The nanobody covers a patch on one face of its target, a winged helix-turn-helix transcriptional regulator from Alphaproteobacteria; proteins of this family typically bind DNA. The patch combines a helical edge with neighbouring strand and loop segments, and offers both greasy and positively charged side chains.

Target sequence: MTPKGVKAAEIASRIVAAVPDEKEFALLRKSWTVPILALTATPQRFSGIRSDLTTITDRALSASLVRLEEREWIKRDINMSERQPFPTYCAANTGIQINHAIDLRA

Starting nanobody sequence: QVQLQESGGGLVQAGGSLRLSCAASGQTFRIVVMGWFRQAPGKEREFVALIDLPLDTPYYADSVQGRFTISRDNAETTVYLQMNSLKPEDTAVYYCAALDSNSDGNSKGYDYWGQGTQVTVSS

Backbone model:
């Protein structure tokens, strides 16, 4: 196994450990789950996520966020710091653990 | 595709109470956030209260915290603003507003707006 293969296996092992339930594994395999979680270590606006995932459609992003919110891997909060409050999305619970597993590859 | 209709405004003496209602119709399944803004003559429109509908989580401007309560109807997309201990500075046109699930509520504002209802608090 190459050095890159060992690192990928280590990351995969950490993600598997963070997601012990087989029902939750189906969400992990959705194409946008890992990219979205990687971007949401800090609160992000819908348009910010869309811009950073240049090929995602609004419909695909909205559907992905609904699924992630249903499992509480992402939480929506309302940013009150500006005159007009706006929703933000941030990795939470298992989503934070997956984000941390991805980020160890620096 | 979503229409918002406010009701419940009127004239009330300082210290009094009013309850505003906002009924949403049309494609209401798309709404994730509903709430209230107000605009006094010569001032910019300002945030009052909102509720994240799926999470049933309310948020308030500092100026109304503890005096106003936002709530929603479980069966319909209707929100209420219970305004207690009213002050003359609460005098404004109150607007219902809502955000679509695909929206940020940024430089273009909220996606849907009502026509407004006048609240006047006399001293």
């Amino acid at each position: 196994m190459t050095p890159k293969g060992v690192k990928a296996a280590e990351i995969a092992s950490r993600i598997v450990a963070a997601v012990p339930d087989e029902k939750e594994f189906a969400l992990l395999r959705k194409s946008w789950t890992v990219p979205i979680l990687a971007l949401t270590a800090t609160p992000q606006r819908f348009s910010g996520i869309r811009s950073d995932l240049t090929t995602i459609t609004d419909r695909a992003l909205s559907a992905s966020l609904v699924r992630l919110e249903e499992r509480e891997w992402i939480k929506r909060d309302i940013n009150m710091s500006e005159r007009q409050p706006f929703p933000t999305y941030c990795a939470a619970n298992t989503g934070i653990q997956i984000n941390h597993a991805i980020d160890l590859r620096a | 595709q979503v229409q918002l209709q406010e009701s419940g405004g009127g004239l009330v003496q300082a210290g009094g109470s009013l309850r505003l209602s906002c009924a949403a119709s049309g494609q209401t399944f798309r709404i994730v956030v509903m709430g209230w803004f107000r605009q006094a003559p010569g001032k910019e429109r300002e945030f009052v209260a909102l509720i994240d509908l799926p999470l049933d989580t309310p948020y308030y401007a500092d100026s109304v915290q503890g005096r106003f309560t936002i709530s929603r109807d479980n069966a319909e997309t209707t929100v209420y603003l219970q305004m207690n201990s009213l002050k003359p500075e609460d005098t404004a046109v109150y607007y219902c507003a809502a955000l679509d699930s695909n929206s940020d509520g940024n430089s273009k504002g909220y996606d849907y707006w009502g026509q407004g209802t006048q609240v006047t608090v006399s001293s």

Residues are numbered sequentially along each chain, not by an antibody scheme. On the target, the starting binder meets Arg45, Phe46 and Ser47 at one end, Arg76, Ile78 and Met80 in the middle, and Arg83, Gln84, Pro85 and Pro87 along a loop. The binder reaches them with its three CDR loops and part of its framework. All structures and outcomes here are computed by a structural model; they are plausible, but no experiment has tested them. The starting design serves as the first template, and any variant predicted to improve on the template replaces it.

### Trial 1: tyrosine in place of Leu50

Leu50 lies in CDR2 of the binder, where its greasy side chain rests against the target's Ile78 and Pro85. The substitution exchanges it for a larger aromatic residue carrying a hydroxyl group.

With tyrosine in place of Leu50, binding to the target is predicted to be far weaker than for the template, which stays as it was. The model settles on no reliable placement for the variant, so its new contacts cannot be described. A likely reason is size: tyrosine may be too bulky for the space leucine fills.

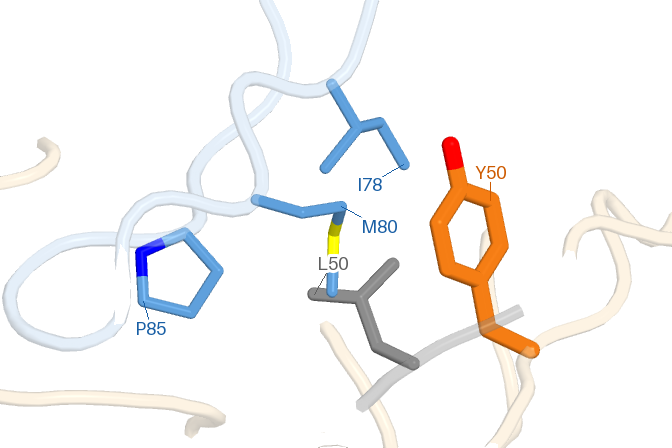
Tyrosine in place of the binder's Leu50, near Ile78, Met80 and Pro85 of the target; the old side chain is gray, the new one orange and the target's residues blue. In every panel, a dashed line is a polar contact in that particular model; the discussion ignores those that don't recur across predictions.

### Trial 2: arginine in place of Leu99 and serine in place of Tyr110

Both residues belong to CDR3. Leu99 sits against the target's Pro87, while the side chain of Tyr110 hydrogen-bonds to the backbone of the target's Pro85.

The consequence of the paired substitution for complex formation is a large predicted loss, and the template is retained. Again no dependable arrangement emerges. Arginine brings charge to a greasy contact and serine is much smaller than tyrosine; either change could plausibly hurt, and the trial cannot separate them.

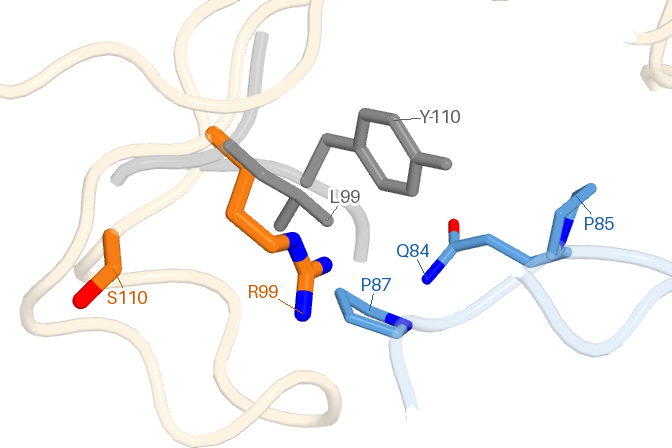
Arginine in place of Leu99 and serine in place of Tyr110, laid onto the earlier design's pose beside the target's Gln84, Pro85 and Pro87.

### Trial 3: histidine in place of Gly105

Gly105, in CDR3, has no side chain to offer and only grazes the target's Gln84.

The binder with histidine in place of Gly105 is predicted to outbind the template, and it becomes the new one. His105 now rests on the target's Gly48, and the whole binder shifts. Val32 gains contact with the target's Phe46, and Val33 and Leu50 with its Pro87. In exchange, Tyr59 loses a hydrogen bond to the target's Asp77, Leu99 leaves Pro87, and Asp104 no longer lies against Arg45. The gain probably reflects the added side chain, which gives this position a surface that glycine lacks.

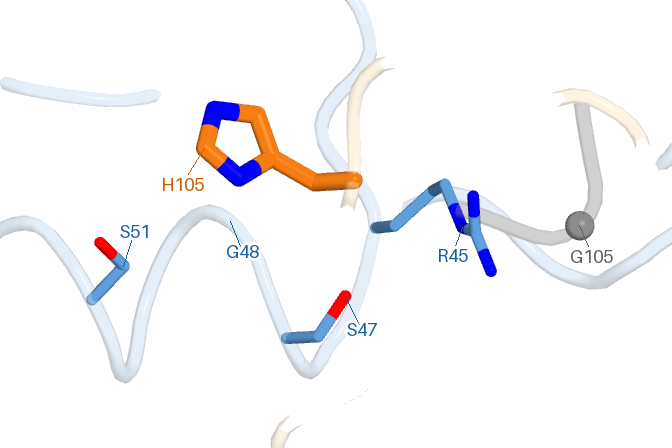
Histidine in place of Gly105, with the old binder laid onto the new pose, near the target's Arg45, Ser47, Gly48 and Ser51.

### Trial 4: leucine in place of Arg30 and isoleucine in place of Leu55

Arg30, in CDR1, only skims the target's Asp58. Leu55, in CDR2, is better engaged, touching Leu65, Val66, Glu69 and Arg76 of the target.

As a variant of the template, the double substitution is predicted to be a weaker binder of the target, so it is not carried forward. Leu30 still only skims Asp58. Ile55 keeps Leu65 and Glu69 and adds Tyr89, but gives up Val66 and Arg76. The different shape of isoleucine may suit this spot less well, though removing arginine's charge near Asp58 could also contribute.

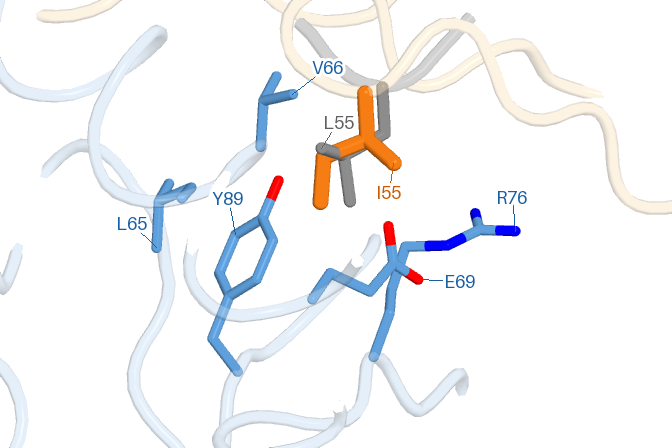
Isoleucine in place of Leu55, near the target's Leu65, Val66, Glu69, Arg76 and Tyr89.

### Trial 5: asparagine in place of Asp52

Asp52 is a central CDR2 residue. It forms a salt bridge with the target's Arg76, hydrogen-bonds to Tyr89 and also touches Pro87.

Versus the template, the asparagine variant is probably much the weaker binder, and the template stands. No trustworthy pose is available to show what Asn52 does. Asparagine is close to aspartate in size but carries no charge, so the lost attraction to Arg76 is the likely cause.

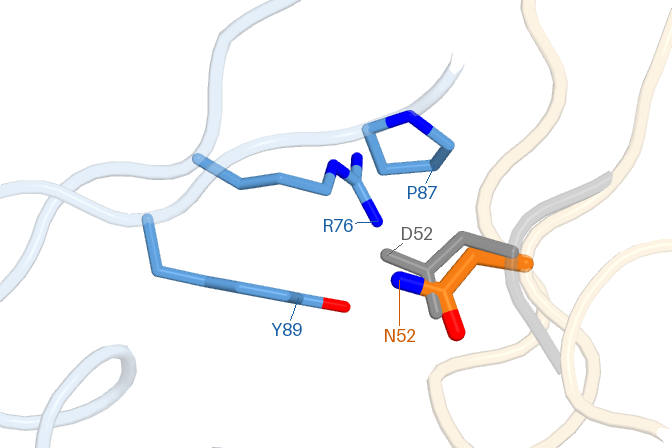
Asparagine in place of Asp52, laid onto the earlier design's pose, near the target's Arg76, Pro87 and Tyr89.

### Trial 6: leucine in place of His105 and asparagine in place of Tyr110

His105 rests on the target's Gly48. Tyr110 now does more than at the start: it lies against Gln84, its backbone hydrogen-bonds to that residue, and its side chain hydrogen-bonds to the backbone of Pro85.

With both substitutions in place, binding to the target is predicted to be far weaker than for the template, which remains in use. The new contacts are unresolved. The loss of the large aromatic ring at position 110 offers one plausible explanation, but the effect of Leu105 cannot be told apart from it.

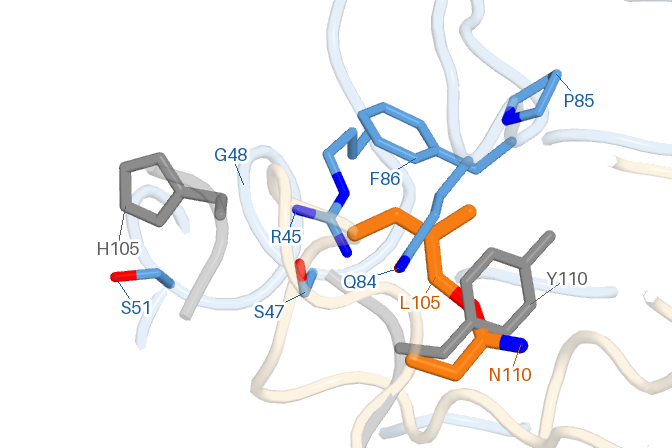
Leucine in place of His105 and asparagine in place of Tyr110, laid onto the earlier design's pose, near the target's Arg45, Ser47, Gly48, Ser51, Gln84, Pro85 and Phe86.

### Trial 7: proline in place of His105 and tyrosine in place of Gly109

His105 still sits on the target's Gly48, whereas Gly109, further along CDR3, scarcely meets Gln84.

The consequence of this pair for complex formation is a predicted gain, and the variant becomes the template. Pro105 keeps Gly48 and adds the target's Arg45, while Tyr109 lies firmly against Gln84. The extra contact surface probably helps, but the two substitutions were made together and their shares are unknown.

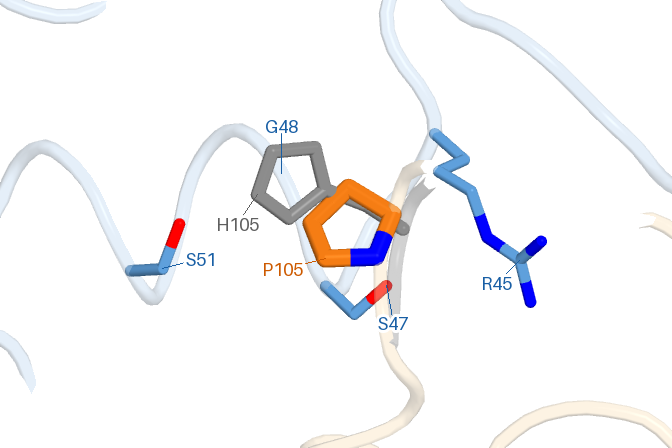
Proline in place of His105, near the target's Arg45, Ser47, Gly48 and Ser51.

### Trial 8: glycine in place of Ser107

Ser107, also in CDR3, meets the target through its backbone, which hydrogen-bonds to Arg45.

The binder with glycine in place of Ser107 is predicted to match the template, and the template keeps its serine. Gly107 preserves the backbone hydrogen bond. Elsewhere, Ser103 and the backbone of Asp104 each gain a hydrogen bond to Arg45, without a clear overall benefit. Since the contact at position 107 never used the side chain, its removal probably costs little.

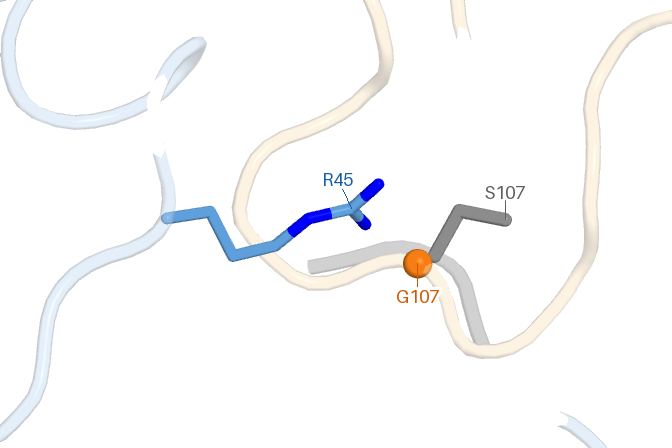
Glycine in place of Ser107, near the target's Arg45.

### Trial 9: leucine in place of Tyr109 and threonine in place of Tyr110

These neighbours form an aromatic pair in CDR3. Tyr109 lies on the target's Gln84. Tyr110 touches Gln84 and Pro85 and hydrogen-bonds to both, through its backbone and its side chain respectively.

As a variant of the template, the double substitution is predicted to be a far weaker binder of the target, and it is set aside. The model gives no firm placement for the new residues. Losing two aromatic rings at once is the likely problem, though the trial does not show which matters more.

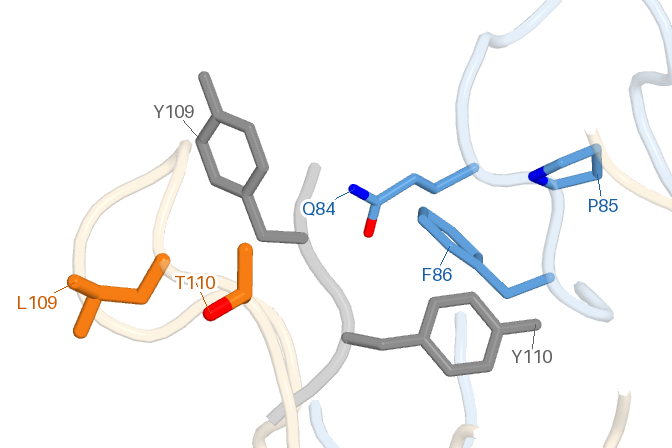
Leucine in place of Tyr109 and threonine in place of Tyr110, laid onto the earlier design's pose, near the target's Gln84, Pro85 and Phe86.

### Trial 10: serine in place of Pro54 and isoleucine in place of Tyr59

Both positions are in CDR2. Pro54 touches the target's Phe46 and Ser62; Tyr59 lies against Arg76 and Ile78 and hydrogen-bonds to Arg76.

Versus the template, this variant is probably an equally good binder, and the template is not replaced. Ser54 gains a hydrogen bond to Ser62 but leaves Phe46. Ile59 keeps both neighbours and loses the hydrogen bond. Polar and greasy contacts may simply be trading off here.

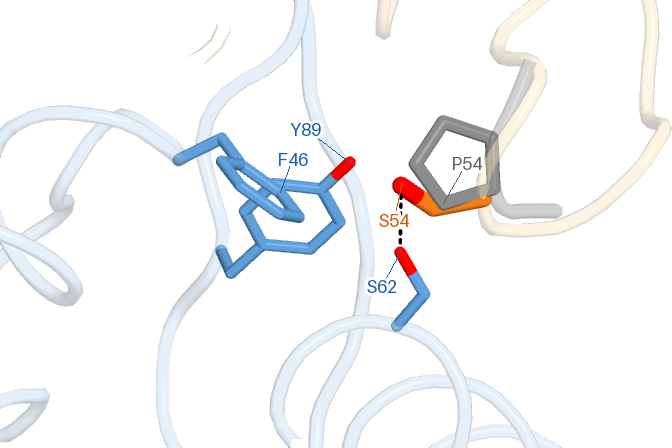
Serine in place of Pro54, near the target's Phe46, Ser62 and Tyr89.

### Trial 11: valine in place of Pro54 and alanine in place of Tyr59

The same two positions change again, from the same starting contacts: Pro54 on the target's Phe46 and Ser62, and Tyr59 on Arg76 and Ile78, with a hydrogen bond to Arg76.

With valine and alanine in place, binding to the target is predicted to be stronger than for the template, and this variant takes over that role. Val54 keeps Phe46 and Ser62 and adds Leu65, while Ala59 only brushes its surroundings. Some contacts disappear: Phe37 with Pro85, Leu55 with Leu65, and the salt bridge from Asp52 to Arg76. The improvement despite these losses may come from valine's greasy contact with Leu65, although the role of Ala59 is not isolated.

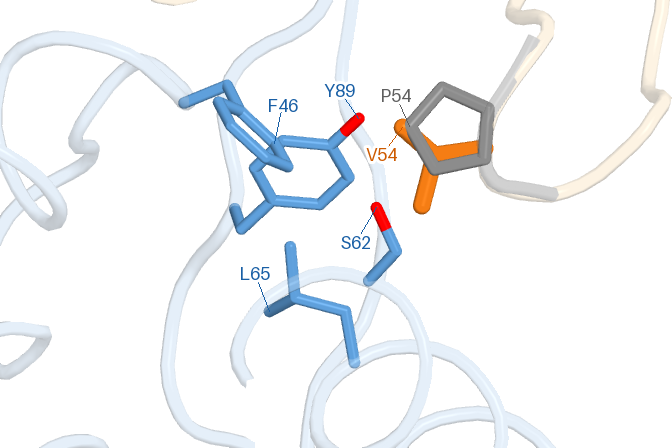
Valine in place of Pro54, near the target's Phe46, Ser62, Leu65 and Tyr89.

### Trial 12: tyrosine in place of Asp52 and aspartate in place of Thr57

Asp52 still touches the target's Arg76 and Pro87 and hydrogen-bonds to Tyr89. Thr57, nearby in CDR2, hydrogen-bonds to Arg76 through both backbone and side chain.

The consequence for complex formation is a large predicted loss, and the template is kept. Tyr52 only grazes Arg76 and Tyr89. Asp57 gains a salt bridge with Arg76 but comes close to the target's Glu69, which is also negative. The binder shifts, losing the salt bridge between its Glu44 and the target's Arg83, and Val54's contacts with Phe46 and Leu65. Repulsion from Glu69 may contribute, but neither substitution can be blamed alone.

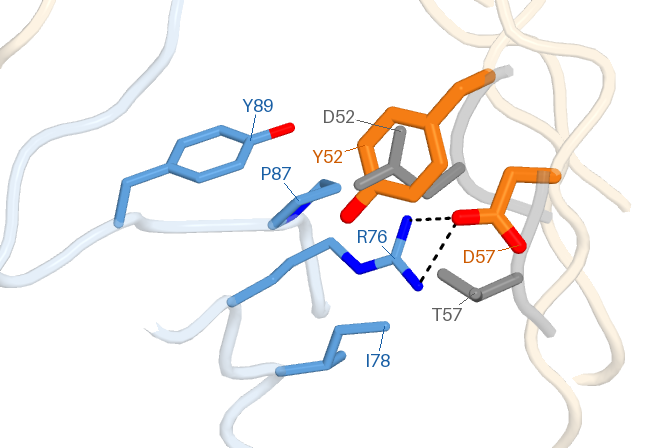
Tyrosine in place of Asp52 and aspartate in place of Thr57, near the target's Arg76, Ile78, Pro87 and Tyr89.

### Trial 13: isoleucine in place of Val33 and valine in place of Leu50

Val33, in CDR1, touches the target's Pro87. Leu50 rests on Ile78 and Pro87.

The binder with these two substitutions is predicted to underperform the template, which is unchanged. Ile33 keeps Pro87, but Val50 scarcely reaches either of leucine's partners. Leu55 regains Leu65 and the backbone of Pro105 gains a hydrogen bond to Arg45, yet Asp52 loses Arg76 and Pro87, and Tyr109 loses Gln84. Valine's smaller size probably leaves the greasy contact at position 50 underfilled.

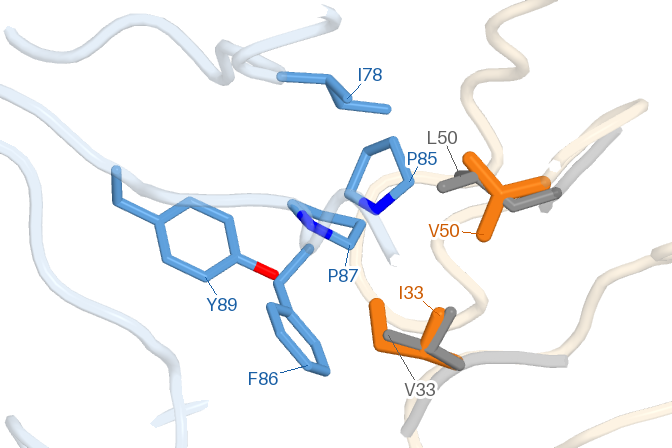
Isoleucine in place of Val33 and valine in place of Leu50, near the target's Ile78, Pro85, Phe86, Pro87 and Tyr89.

### Trial 14: aspartate in place of Val54

Val54 touches the target's Phe46, Ser62 and Leu65.

As a variant of the template, aspartate in place of Val54 is predicted to be a weaker binder of the target, so valine stays. Asp54 hydrogen-bonds to Ser62 but abandons Phe46 and Leu65. New contacts from Phe29 to Arg50, Arg30 to Asp58 and Thr57 to Arg76 do not appear to compensate. A charged side chain is probably a poor match for the greasy residues here.

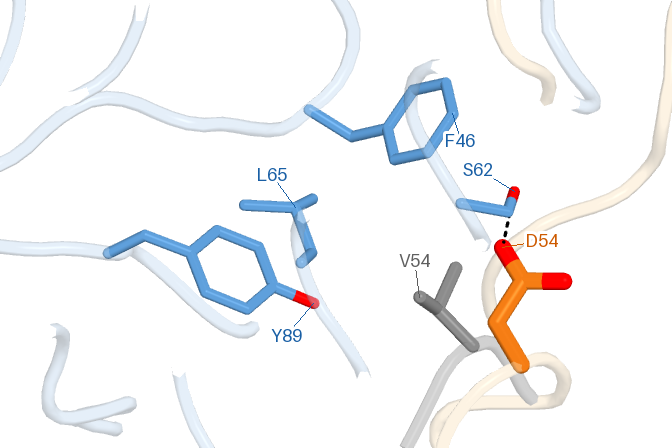
Aspartate in place of Val54, near the target's Phe46, Ser62, Leu65 and Tyr89.

### Trial 15: alanine in place of Ser107 and serine in place of Tyr110

Ser107 contributes its backbone hydrogen bond to the target's Arg45. Tyr110 touches Gln84, Pro85 and Phe86, and keeps its hydrogen bonds to Gln84 and to the backbone of Pro85.

Versus the template, this variant is probably much the weaker binder, and it is not adopted. Ala107 retains the backbone hydrogen bond, but Ser110 barely meets Gln84, and Tyr109 loses its own contact there. The small serine cannot replace the broad surface of tyrosine, which likely explains most of the loss.

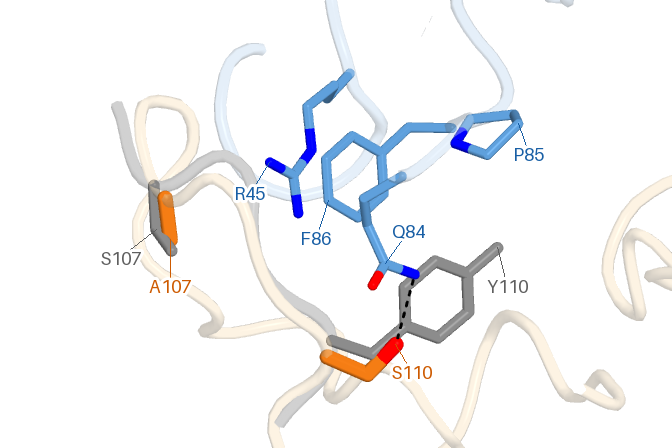
Alanine in place of Ser107 and serine in place of Tyr110, near the target's Arg45, Gln84, Pro85 and Phe86.

### Trial 16: proline in place of Asp52 and serine in place of Asp104

Asp52 touches the target's Arg76 and Pro87 and hydrogen-bonds to Tyr89. Asp104, in CDR3, now only skims Arg45 and Ser47.

With both substitutions in place, binding to the target is predicted to be far weaker than for the template, which is retained. No reliable pose shows the new contacts. Proline lacks the negative charge that suits Arg76, a plausible cause, though the change at position 104 is not separated from it.

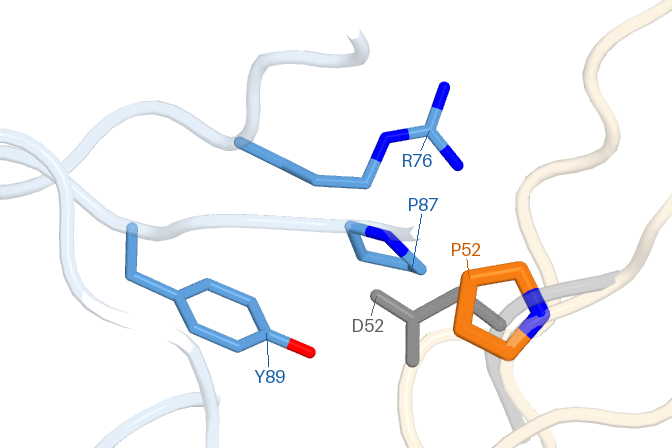
Proline in place of Asp52, laid onto the earlier design's pose, near the target's Arg76, Pro87 and Tyr89.

### The best design and what the target wants

The best design overall is the variant from trial 11. It differs from the starting nanobody by Val54, Ala59, Pro105 and Tyr109, and is predicted to bind far more strongly.

Final nanobody sequence: QVQLQESGGGLVQAGGSLRLSCAASGQTFRIVVMGWFRQAPGKEREFVALIDLVLDTPAYADSVQGRFTISRDNAETTVYLQMNSLKPEDTAVYYCAALDSNSDPNSKYYDYWGQGTQVTVSS

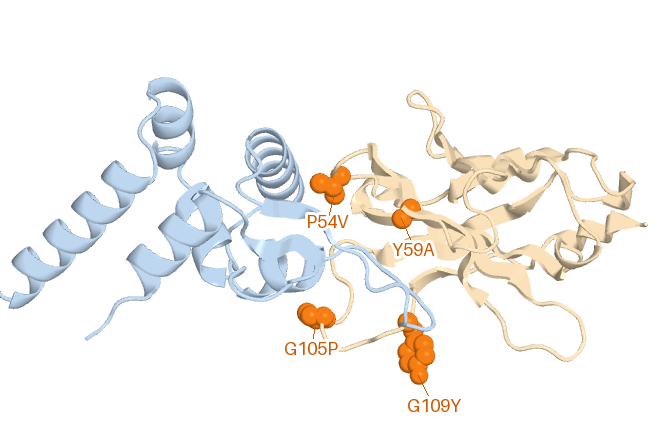
The whole final complex, with the target pale blue, the binder pale orange and the side chains that differ from the starting design shown as orange spheres.

The predictions favor a binder that matches each part of this surface in kind. Facing Arg76 and Tyr89, position 52 wants aspartate: asparagine alone is costly, and tyrosine and proline fail in company. A lasting salt bridge is not essential, since the best design lacks one there.

Position 50 wants a medium-sized greasy side chain. Leucine suits Ile78 and Pro87, tyrosine appears too large, and valine, tested alongside another change, seems too small. Position 54 favors a compact greasy residue such as valine against Phe46 and Leu65, and aspartate is best avoided.

Along the loop from Gln84 to Phe86, Tyr110 looks like an anchor. Serine, asparagine and threonine all accompany large losses, though always beside a second substitution. Tyr109 probably adds support. At position 105, histidine improves on glycine, and proline also serves well in combination. Position 107 works through its backbone and tolerates glycine.

What to avoid, then, is uncharged residues at position 52, small polar ones at position 110, and charge against the greasy patch around Phe46 and Leu65.